# Antibody side chains against a bacterial iron transporter

An arginine on a loop of a bacterial iron transporter sits where both chains of this antibody Fv meet their target. Binding outcomes and structures here all come from computation, not measurement.

Target: MTQTLDTLASGARGTISGYDGDPPMRLLEMGLVPGTPVEVVRLAPLGDPMDVRVRGFHLSVRKAEASRVVIEVAS

Starting design: VH: QVQLVQSGAEVKKPGSSVKVSCKASGGTFSKALIHWVRQAPGQGLEWMGEIFVIDGNIDYNQRFKGRVTITADESTSTAYMELSSLRSEDTAVYYCARAILLGLAYVMVIWGQGTLVTVSS VL: DIVMTQTPLSLSVTPGQPASISCRSSQSVLFFPDLNYLHWYLQKPGQSPQLLIYEASNRFSGVPDRFSGSGSGTDFTLKISRVEAEDVGVYYCMQNDDVPHTFGQGTKLEIK

Computed backbone of the complex, before any changes:
């Protein structure tokens, strides 16, 4: 099942399958490429930004960026 | 050849601040993930925080409750860690380390030589 | 915080004999699809830590094949098949699954 990162709830896990449109350069440079496992840790009180766990660090991601990240959700 | 060279040893009084520098040579500093780890005499390693220089994404160990500030200066390829409101239990060797992407994770590989900070009255 | 517990805290080993160090985490550090965020470091006397094993079982470049790591989830083991004099120091397991990243207490290895 695929969806964008911005639609995932806390605790959701998946693998980046690609990007909808041009990827944000900073995410590519941090290694968030297709095949990368990610987990949504929490959302800020207003739902933005998201705190994601990836590659051994935590990254704050704005929903505008996350909406471009396509995720294959873990079953 | 990536190297991290840290500032020299310091002796500080309780209640003061210390700012330790970590100068990188080699590699691309703008893409660095830099960690800070300390080690009290005869004790184990304690992670303090990290900065991803690309966008300034920072994580702190909340044990320090806002006493620690991590920054980076791209123009000098230098990361900094400042610890305020020093106590005697902050006496330690402070290391910076650069993480490298190995397999699926960033892992600390390149370590500075350490900076001894002694807090005594 | 994820607590990392090492056993034993101290080892005294005759050269040429095997050594084994256990690391247990207070919660799983296994990340889907099969990534264990668990790493092993050696700190030799007077030196900065050096990476030995990453992601539970992968030897870092230049690490002798007498070192091996195994385990998954909450239970991990570092083995040295034949201890040499240069292996003296303190061994740490470390997790970077969650913030704060945490180390075990360390295991001091000495030659007897």
């Amino acid at each position: 099942m695929t969806q964008t990162l911005d639609t995932l709830a806390s605790g959701a896990r998946g693998t980046i399958s690609g990007y909808d449109g041009d990827p944000p350069m900073r995410l590519l440079e941090m290694g968030l490429v297709p095949g990368t496992p990610v987990e949504v840790v929490r959302l800020a009180p207003l739902g933005d930004p998201m705190d994601v766990r990836v590659r051994g660090f935590h990254l704050s991601v704005r929903k505008a960026e996350a909406s471009r990240v396509v995720i294959e959700v873990a079953s | 050849q990536v190297q991290l060279v840290q500032s020299g040893a310091e002796v500080k009084k309780p209640g003061s601040s210390v700012k330790v520098s970590c100068k990188a040579s080699g590699g691309t500093f703008s893409k660095a993930l830099i960690h800070w780890v300390r080690q009290a005499p005869g004790q184990g390693l304690e992670w303090m925080g990290e900065i991803f220089v690309i966008d300034g994404n920072i994580d702190y160990n909340q044990r320090f409750k806002g006493r620690v500030t991590i920054t980076a200066d791209e123009s000098t390829s230098t990361a900094y860690m400042e610890l305020s409101s020093l106590r005697s239990e902050d006496t330690a060797v402070y290391y910076c380390a650069r993480a490298i992407l190995l397999g699926l994770a960033y892992v600390m590989v390149i370590w500075g030589q350490g900076t001894l900070v002694t807090v005594s009255s | 915080d994820i607590v990392m517990t090492q056993t034993p805290l101290s080892l005294s080993v005759t050269p040429g004999q095997p050594a084994s160090i256990s690391c247990r985490s207070s919660q799983s550090v296994l990340f889907f699809p099969d990534l264990n965020y668990l790493h092993w470091y050696l700190q030799k006397p007077g030196q900065s830590p050096q990476l030995l094993i990453y992601e539970a079982s992968n030897r870092f470049s230049g690490v002798p094949d007498r070192f091996s790591g195994s385990g998954s989830g909450t239970d991990f083991t570092l083995k040295i098949s034949r201890v040499e004099a240069e292996d003296v120091g303190v061994y740490y397991c470390m997790q970077n699954d969650d913030v704060p990243h945490t180390f075990g207490q360390g295991t001091k290895l000495e030659i007897k």

Numbering runs sequentially along each chain, without an antibody scheme. The arginine is target R55, and the starting design is the first lead.

## Design 1

What do light-chain D97→N and D98→Y do in CDR-L3?

Result: The design is a better predicted binder and becomes the current lead. N97 keeps its backbone hydrogen bond to target R53 and trades a salt bridge for a hydrogen bond. Y98 gives up a hydrogen bond to target H58 and packs against R53. Aromatic rings suit arginine's flat face, but either change could be responsible.

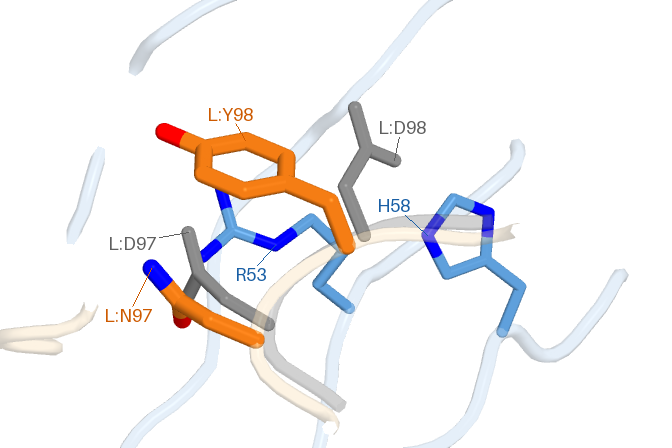
Light-chain D97→N and D98→Y, old side chains gray and new ones orange, with target R53 and H58 in blue. These views use one predicted model apiece and draw its polar contacts as dashes; a bond that most other predictions lack is treated as absent in the text.

## Design 2

How do heavy-chain L104→Y and Y106→Q fare in CDR-H3?

Result: This is a far poorer predicted binder, with no reliable pose. L104 touched target P37 and R55, while Y106 lay against target M30, R55 and F57. Glutamine probably cannot replace that broad ring, though the effects are not separated.

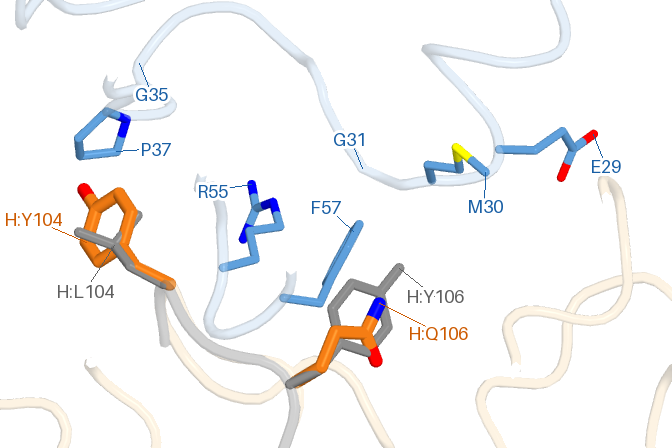
Heavy-chain L104→Y and Y106→Q with target M30, P37, R55 and F57.

## Design 3

What follows from heavy-chain F52→I in CDR-H2 with light-chain P33→F in CDR-L1?

Result: The pair gives a much poorer predicted binder that cannot be placed confidently. F52 rested on target M30 and F57, and P33 grazed target P37. Lost aromatic packing or a less rigid loop could explain it.

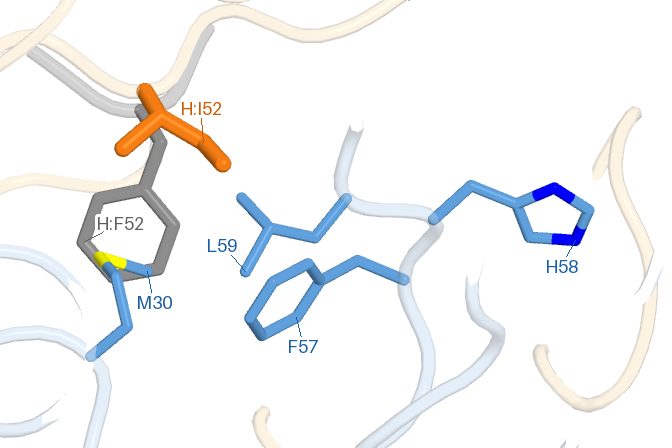
Heavy-chain F52→I with target M30 and F57.

## Design 4

Does heavy-chain K31→R in CDR-H1 matter?

Result: Predicted binding is about the same, so lysine stays. Arginine forms a salt bridge with target E29, where lysine packed. Either positive side chain seems to suit this acidic neighbour.

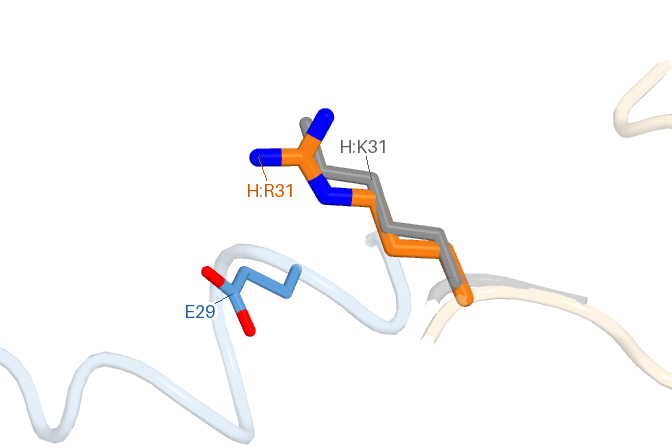
Heavy-chain K31→R with target E29.

## Design 5

What does light-chain F32→L do in CDR-L1?

Result: This change alone makes a far poorer predicted binder, of uncertain pose. F32 covered target R13, G14, P37 and A74. Leucine is also hydrophobic, so the ring's size and flatness probably matter.

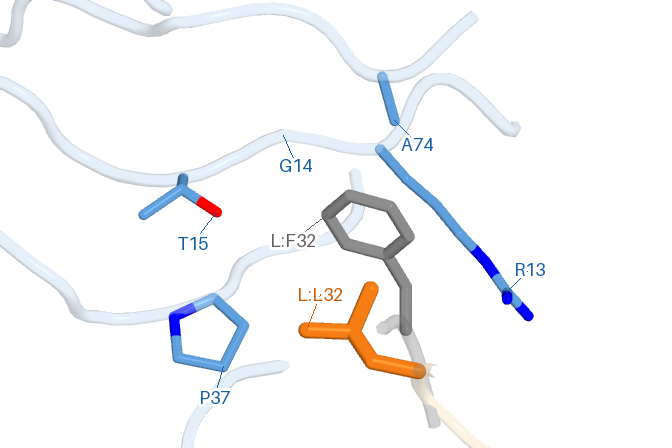
Light-chain F32→L with target R13, G14, P37 and A74.

## Design 6

What about heavy-chain L104→F with Y106→S?

Result: The design is a much poorer predicted binder. F104 packs along target G35, T36 and P37 but loses the backbone hydrogen bond to target R55. S106 keeps its own backbone bond to R55 and touches target F57, yet no longer reaches target M30. Heavy-chain D55 also leaves M30, and light-chain N97 loses a hydrogen bond to target R53. The new packing apparently cannot compensate.

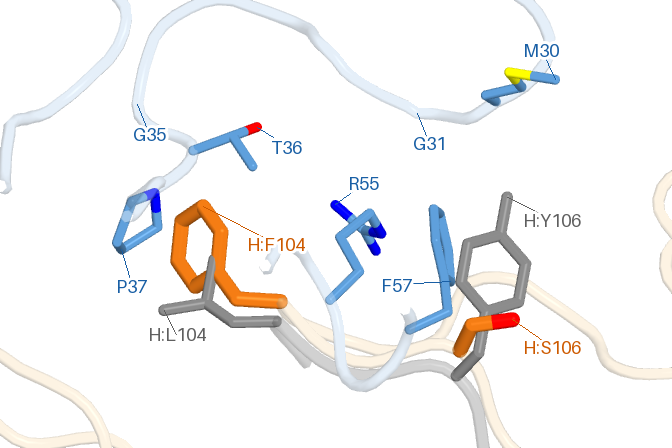
Heavy-chain L104→F and Y106→S with target M30, P37, R55 and F57.

## Design 7

How do heavy-chain G103→S in CDR-H3 and light-chain V99→L in CDR-L3 fare?

Result: They give a better predicted binder, and both carry forward. S103 makes a backbone hydrogen bond to target R55, which glycine only brushed. L99 packs against target H58 as valine did, while heavy-chain N57 slips off target L59. The new bond or leucine's longer reach may help.

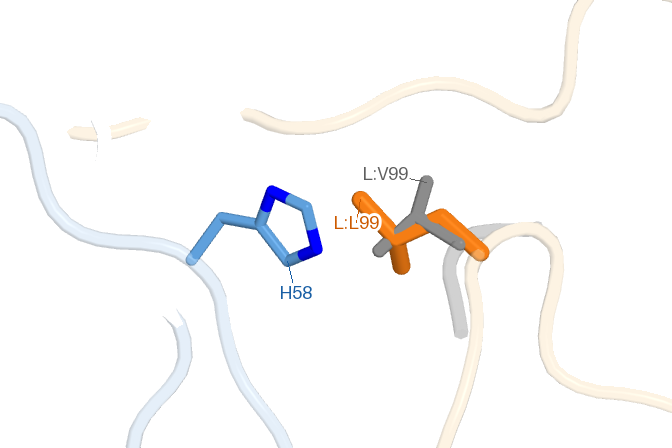
Light-chain V99→L with target H58.

## Design 8

What happens with heavy-chain L104→D?

Result: A better predicted binder emerges and becomes the current lead. The backbone hydrogen bond to target R55 persists, and heavy-chain A105 now packs against that arginine. A nearby negative charge may suit R55, although no salt bridge is modelled.

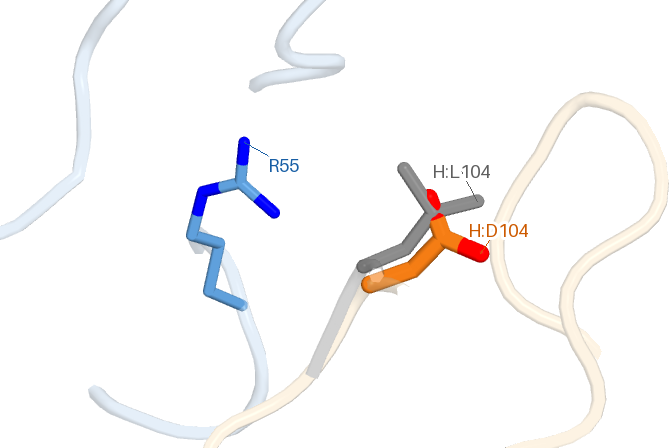
Heavy-chain L104→D with target R55.

## Design 9

What do heavy-chain L101→F and D104→E do in CDR-H3?

Result: Together they make a far poorer predicted binder. F101 meets target R55 as leucine did, E104 adds a salt bridge to it, and heavy-chain D55 gains packing against target R26. These contacts do not explain the drop.

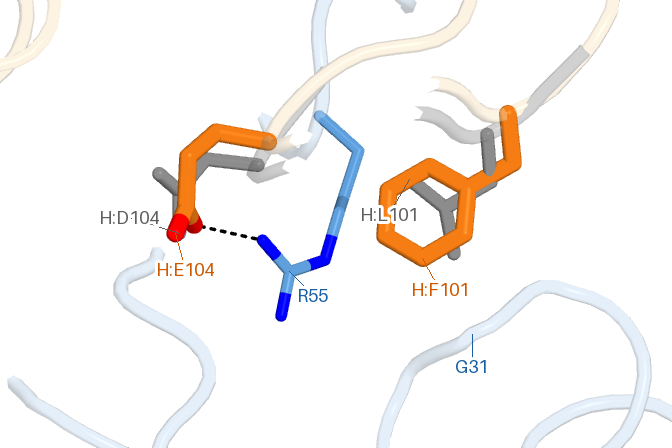
Heavy-chain L101→F and D104→E with target G31 and R55.

## Design 10

How does light-chain F31→W in CDR-L1 fare with N96→S in CDR-L3?

Result: This is a much poorer predicted binder. W31 meets the same target residues as phenylalanine: P37, V38, E39 and R53. Position 96 still only skims target G56. Heavy-chain A105 loses target R55 while heavy-chain N57 regains target L59, suggesting a shifted fit, but the cause is unclear.

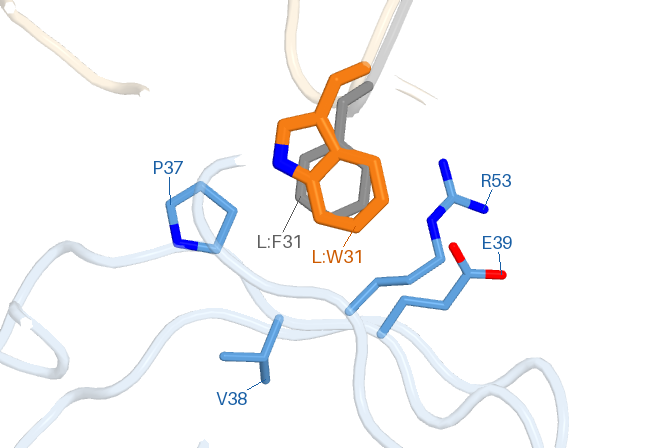
Light-chain F31→W with target P37, V38, E39 and R53.

## Design 11

What is the effect of heavy-chain A105→I in CDR-H3?

Result: Isoleucine makes a poorer predicted binder. Alanine sat against target R55, whereas isoleucine only grazes R55 and G56. Heavy-chain K31 also loses its packing against target E29. A bulky, branched side chain may keep the loop from settling.

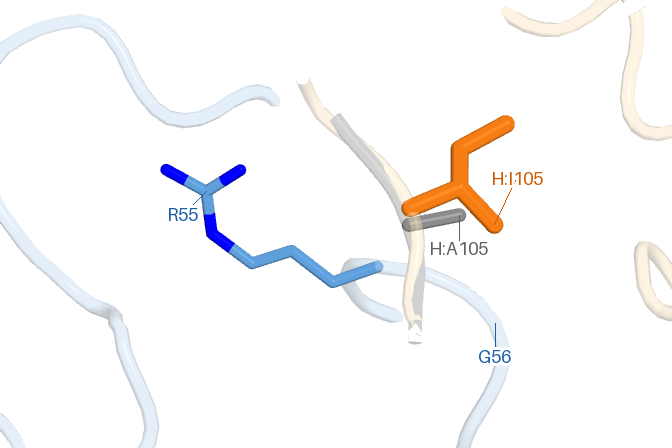
Heavy-chain A105→I with target R55 and G56.

## Design 12

What follows from heavy-chain D55→Y in CDR-H2 together with A105→Y?

Result: The design is a far poorer predicted binder and lacks a dependable pose. D55 formed a salt bridge with target R26 and touched target M30. Tyrosine removes that charge, while a second ring may crowd target R55 where alanine fitted.

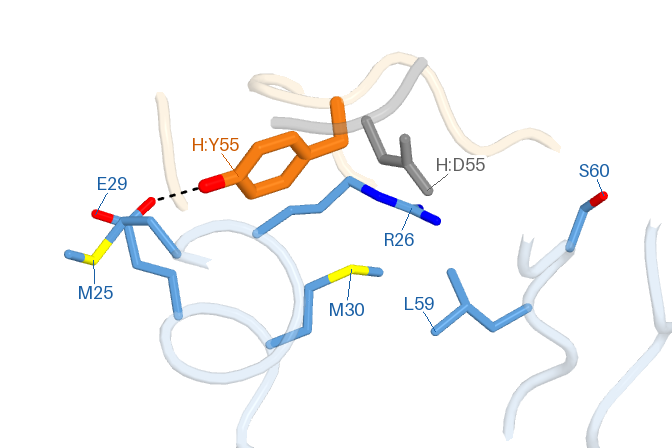
Heavy-chain D55→Y with target R26, E29 and M30.

## Design 13

What about heavy-chain N57→Y in CDR-H2 with D104→E?

Result: It is a poorer predicted binder than the current lead. Y57 exchanges a hydrogen bond to the backbone of target H58 for packing against target S60. E104 again forms a salt bridge with target R55, but heavy-chain A105 loses its contact there, and light-chain N97 drops a hydrogen bond to target R53. The losses may outweigh the bridge.

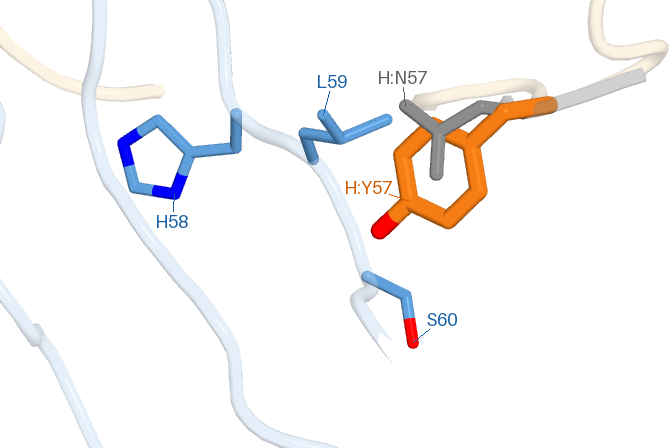
Heavy-chain N57→Y with target H58, L59 and S60.

## Design 14

How do light-chain Y37→R in CDR-L1 and N96→P fare?

Result: They yield a much poorer predicted binder whose placement is uncertain. Y37 lay against target R55 and G56, and N96 just reached G56. Arginine could repel R55, and proline could distort CDR-L3.

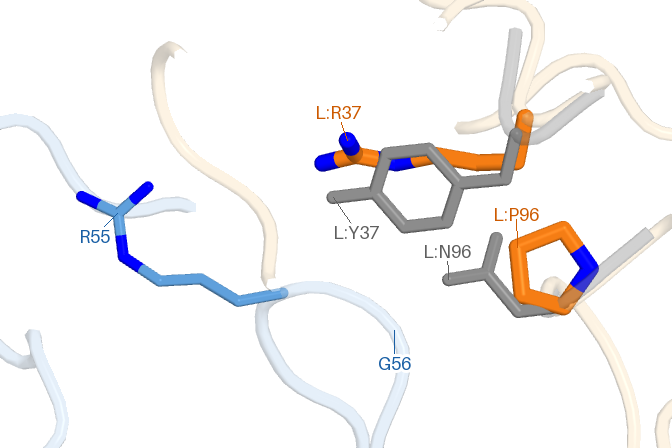
Light-chain Y37→R and N96→P, overlaid on the earlier design's pose, with target R55 and G56.

## Design 15

What do light-chain N97→D and L99→R do?

Result: The pair makes a poorer predicted binder. D97 restores the salt bridge to target R53, and R99 adds one to target D51 while still touching target H58. However, heavy-chain A105 comes off target R55. That loss, or the cost of stripping water from charged groups, may outweigh the bridges.

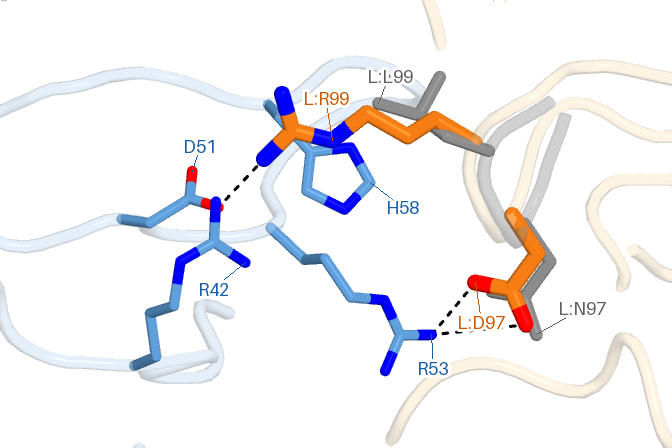
Light-chain N97→D and L99→R with target D51, R53 and H58.

## Design 16

What happens when light-chain F32→E accompanies L99→R?

Result: This is a far poorer predicted binder, without a trustworthy pose. Charges replace both the ring beside target R13 and P37 and the leucine against target H58. Design 5 suggests that losing the ring could be enough.

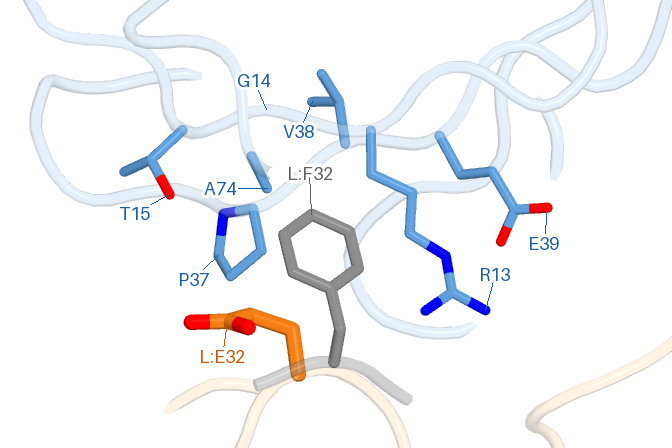
Light-chain F32→E, overlaid on the earlier design's pose, with target R13, P37 and A74.

## Design 17

How does light-chain F32→M fare?

Result: Methionine gives a poorer predicted binder. It retains target P37 but loses R13, G14 and A74. Light-chain F31 gains a backbone hydrogen bond to target R13, while heavy-chain A105 loses target R55. A flexible side chain seems to cover this patch less well than a ring.

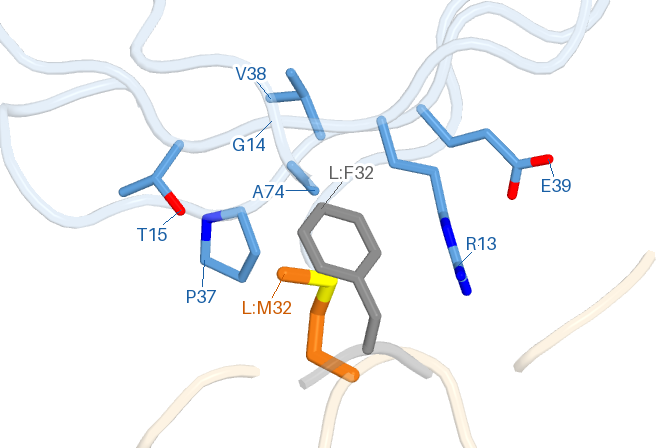
Light-chain F32→M with target R13, G14, P37 and A74.

## What this target wants

Design 8 is the best overall and a far better predicted binder than the start. It carries heavy-chain G103→S and L104→D with light-chain D97→N, D98→Y and V99→L.

Final design: VH: QVQLVQSGAEVKKPGSSVKVSCKASGGTFSKALIHWVRQAPGQGLEWMGEIFVIDGNIDYNQRFKGRVTITADESTSTAYMELSSLRSEDTAVYYCARAILLSDAYVMVIWGQGTLVTVSS VL: DIVMTQTPLSLSVTPGQPASISCRSSQSVLFFPDLNYLHWYLQKPGQSPQLLIYEASNRFSGVPDRFSGSGSGTDFTLKISRVEAEDVGVYYCMQNNYLPHTFGQGTKLEIK

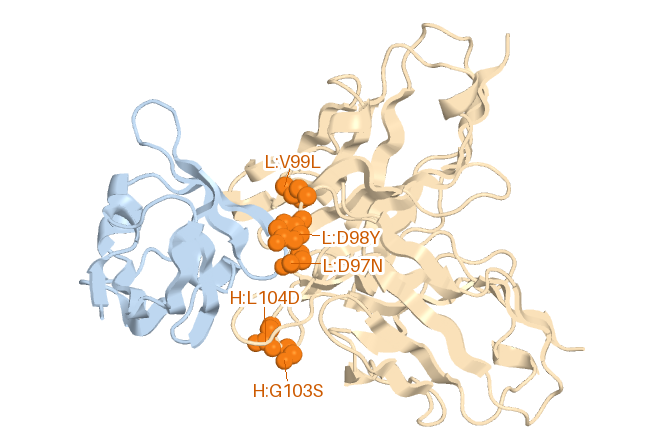
The final complex, target pale blue and binder pale orange, with side chains that differ from the start as orange spheres.

The predictions favor aromatic packing on both sides of target R55. The clearest case is light-chain F32, spanning target R13, G14, P37 and A74. Paired changes also suggest keeping heavy-chain F52 and Y106 against target M30 and F57, light-chain F31 over target P37 to E39, and light-chain Y37 beside R55.

At R55 itself, they favor a short acid at heavy-chain 104 and a small alanine at 105, alongside L101 and S103. Elsewhere, the favored design meets target R53 and H58 with neutral light-chain N97, Y98 and L99, and pairs heavy-chain D55 and K31 with the opposite charges of target R26 and E29.

The predictions argue against replacing the interface rings, enlarging heavy-chain A105, or assuming that an extra salt bridge will pay for lost packing.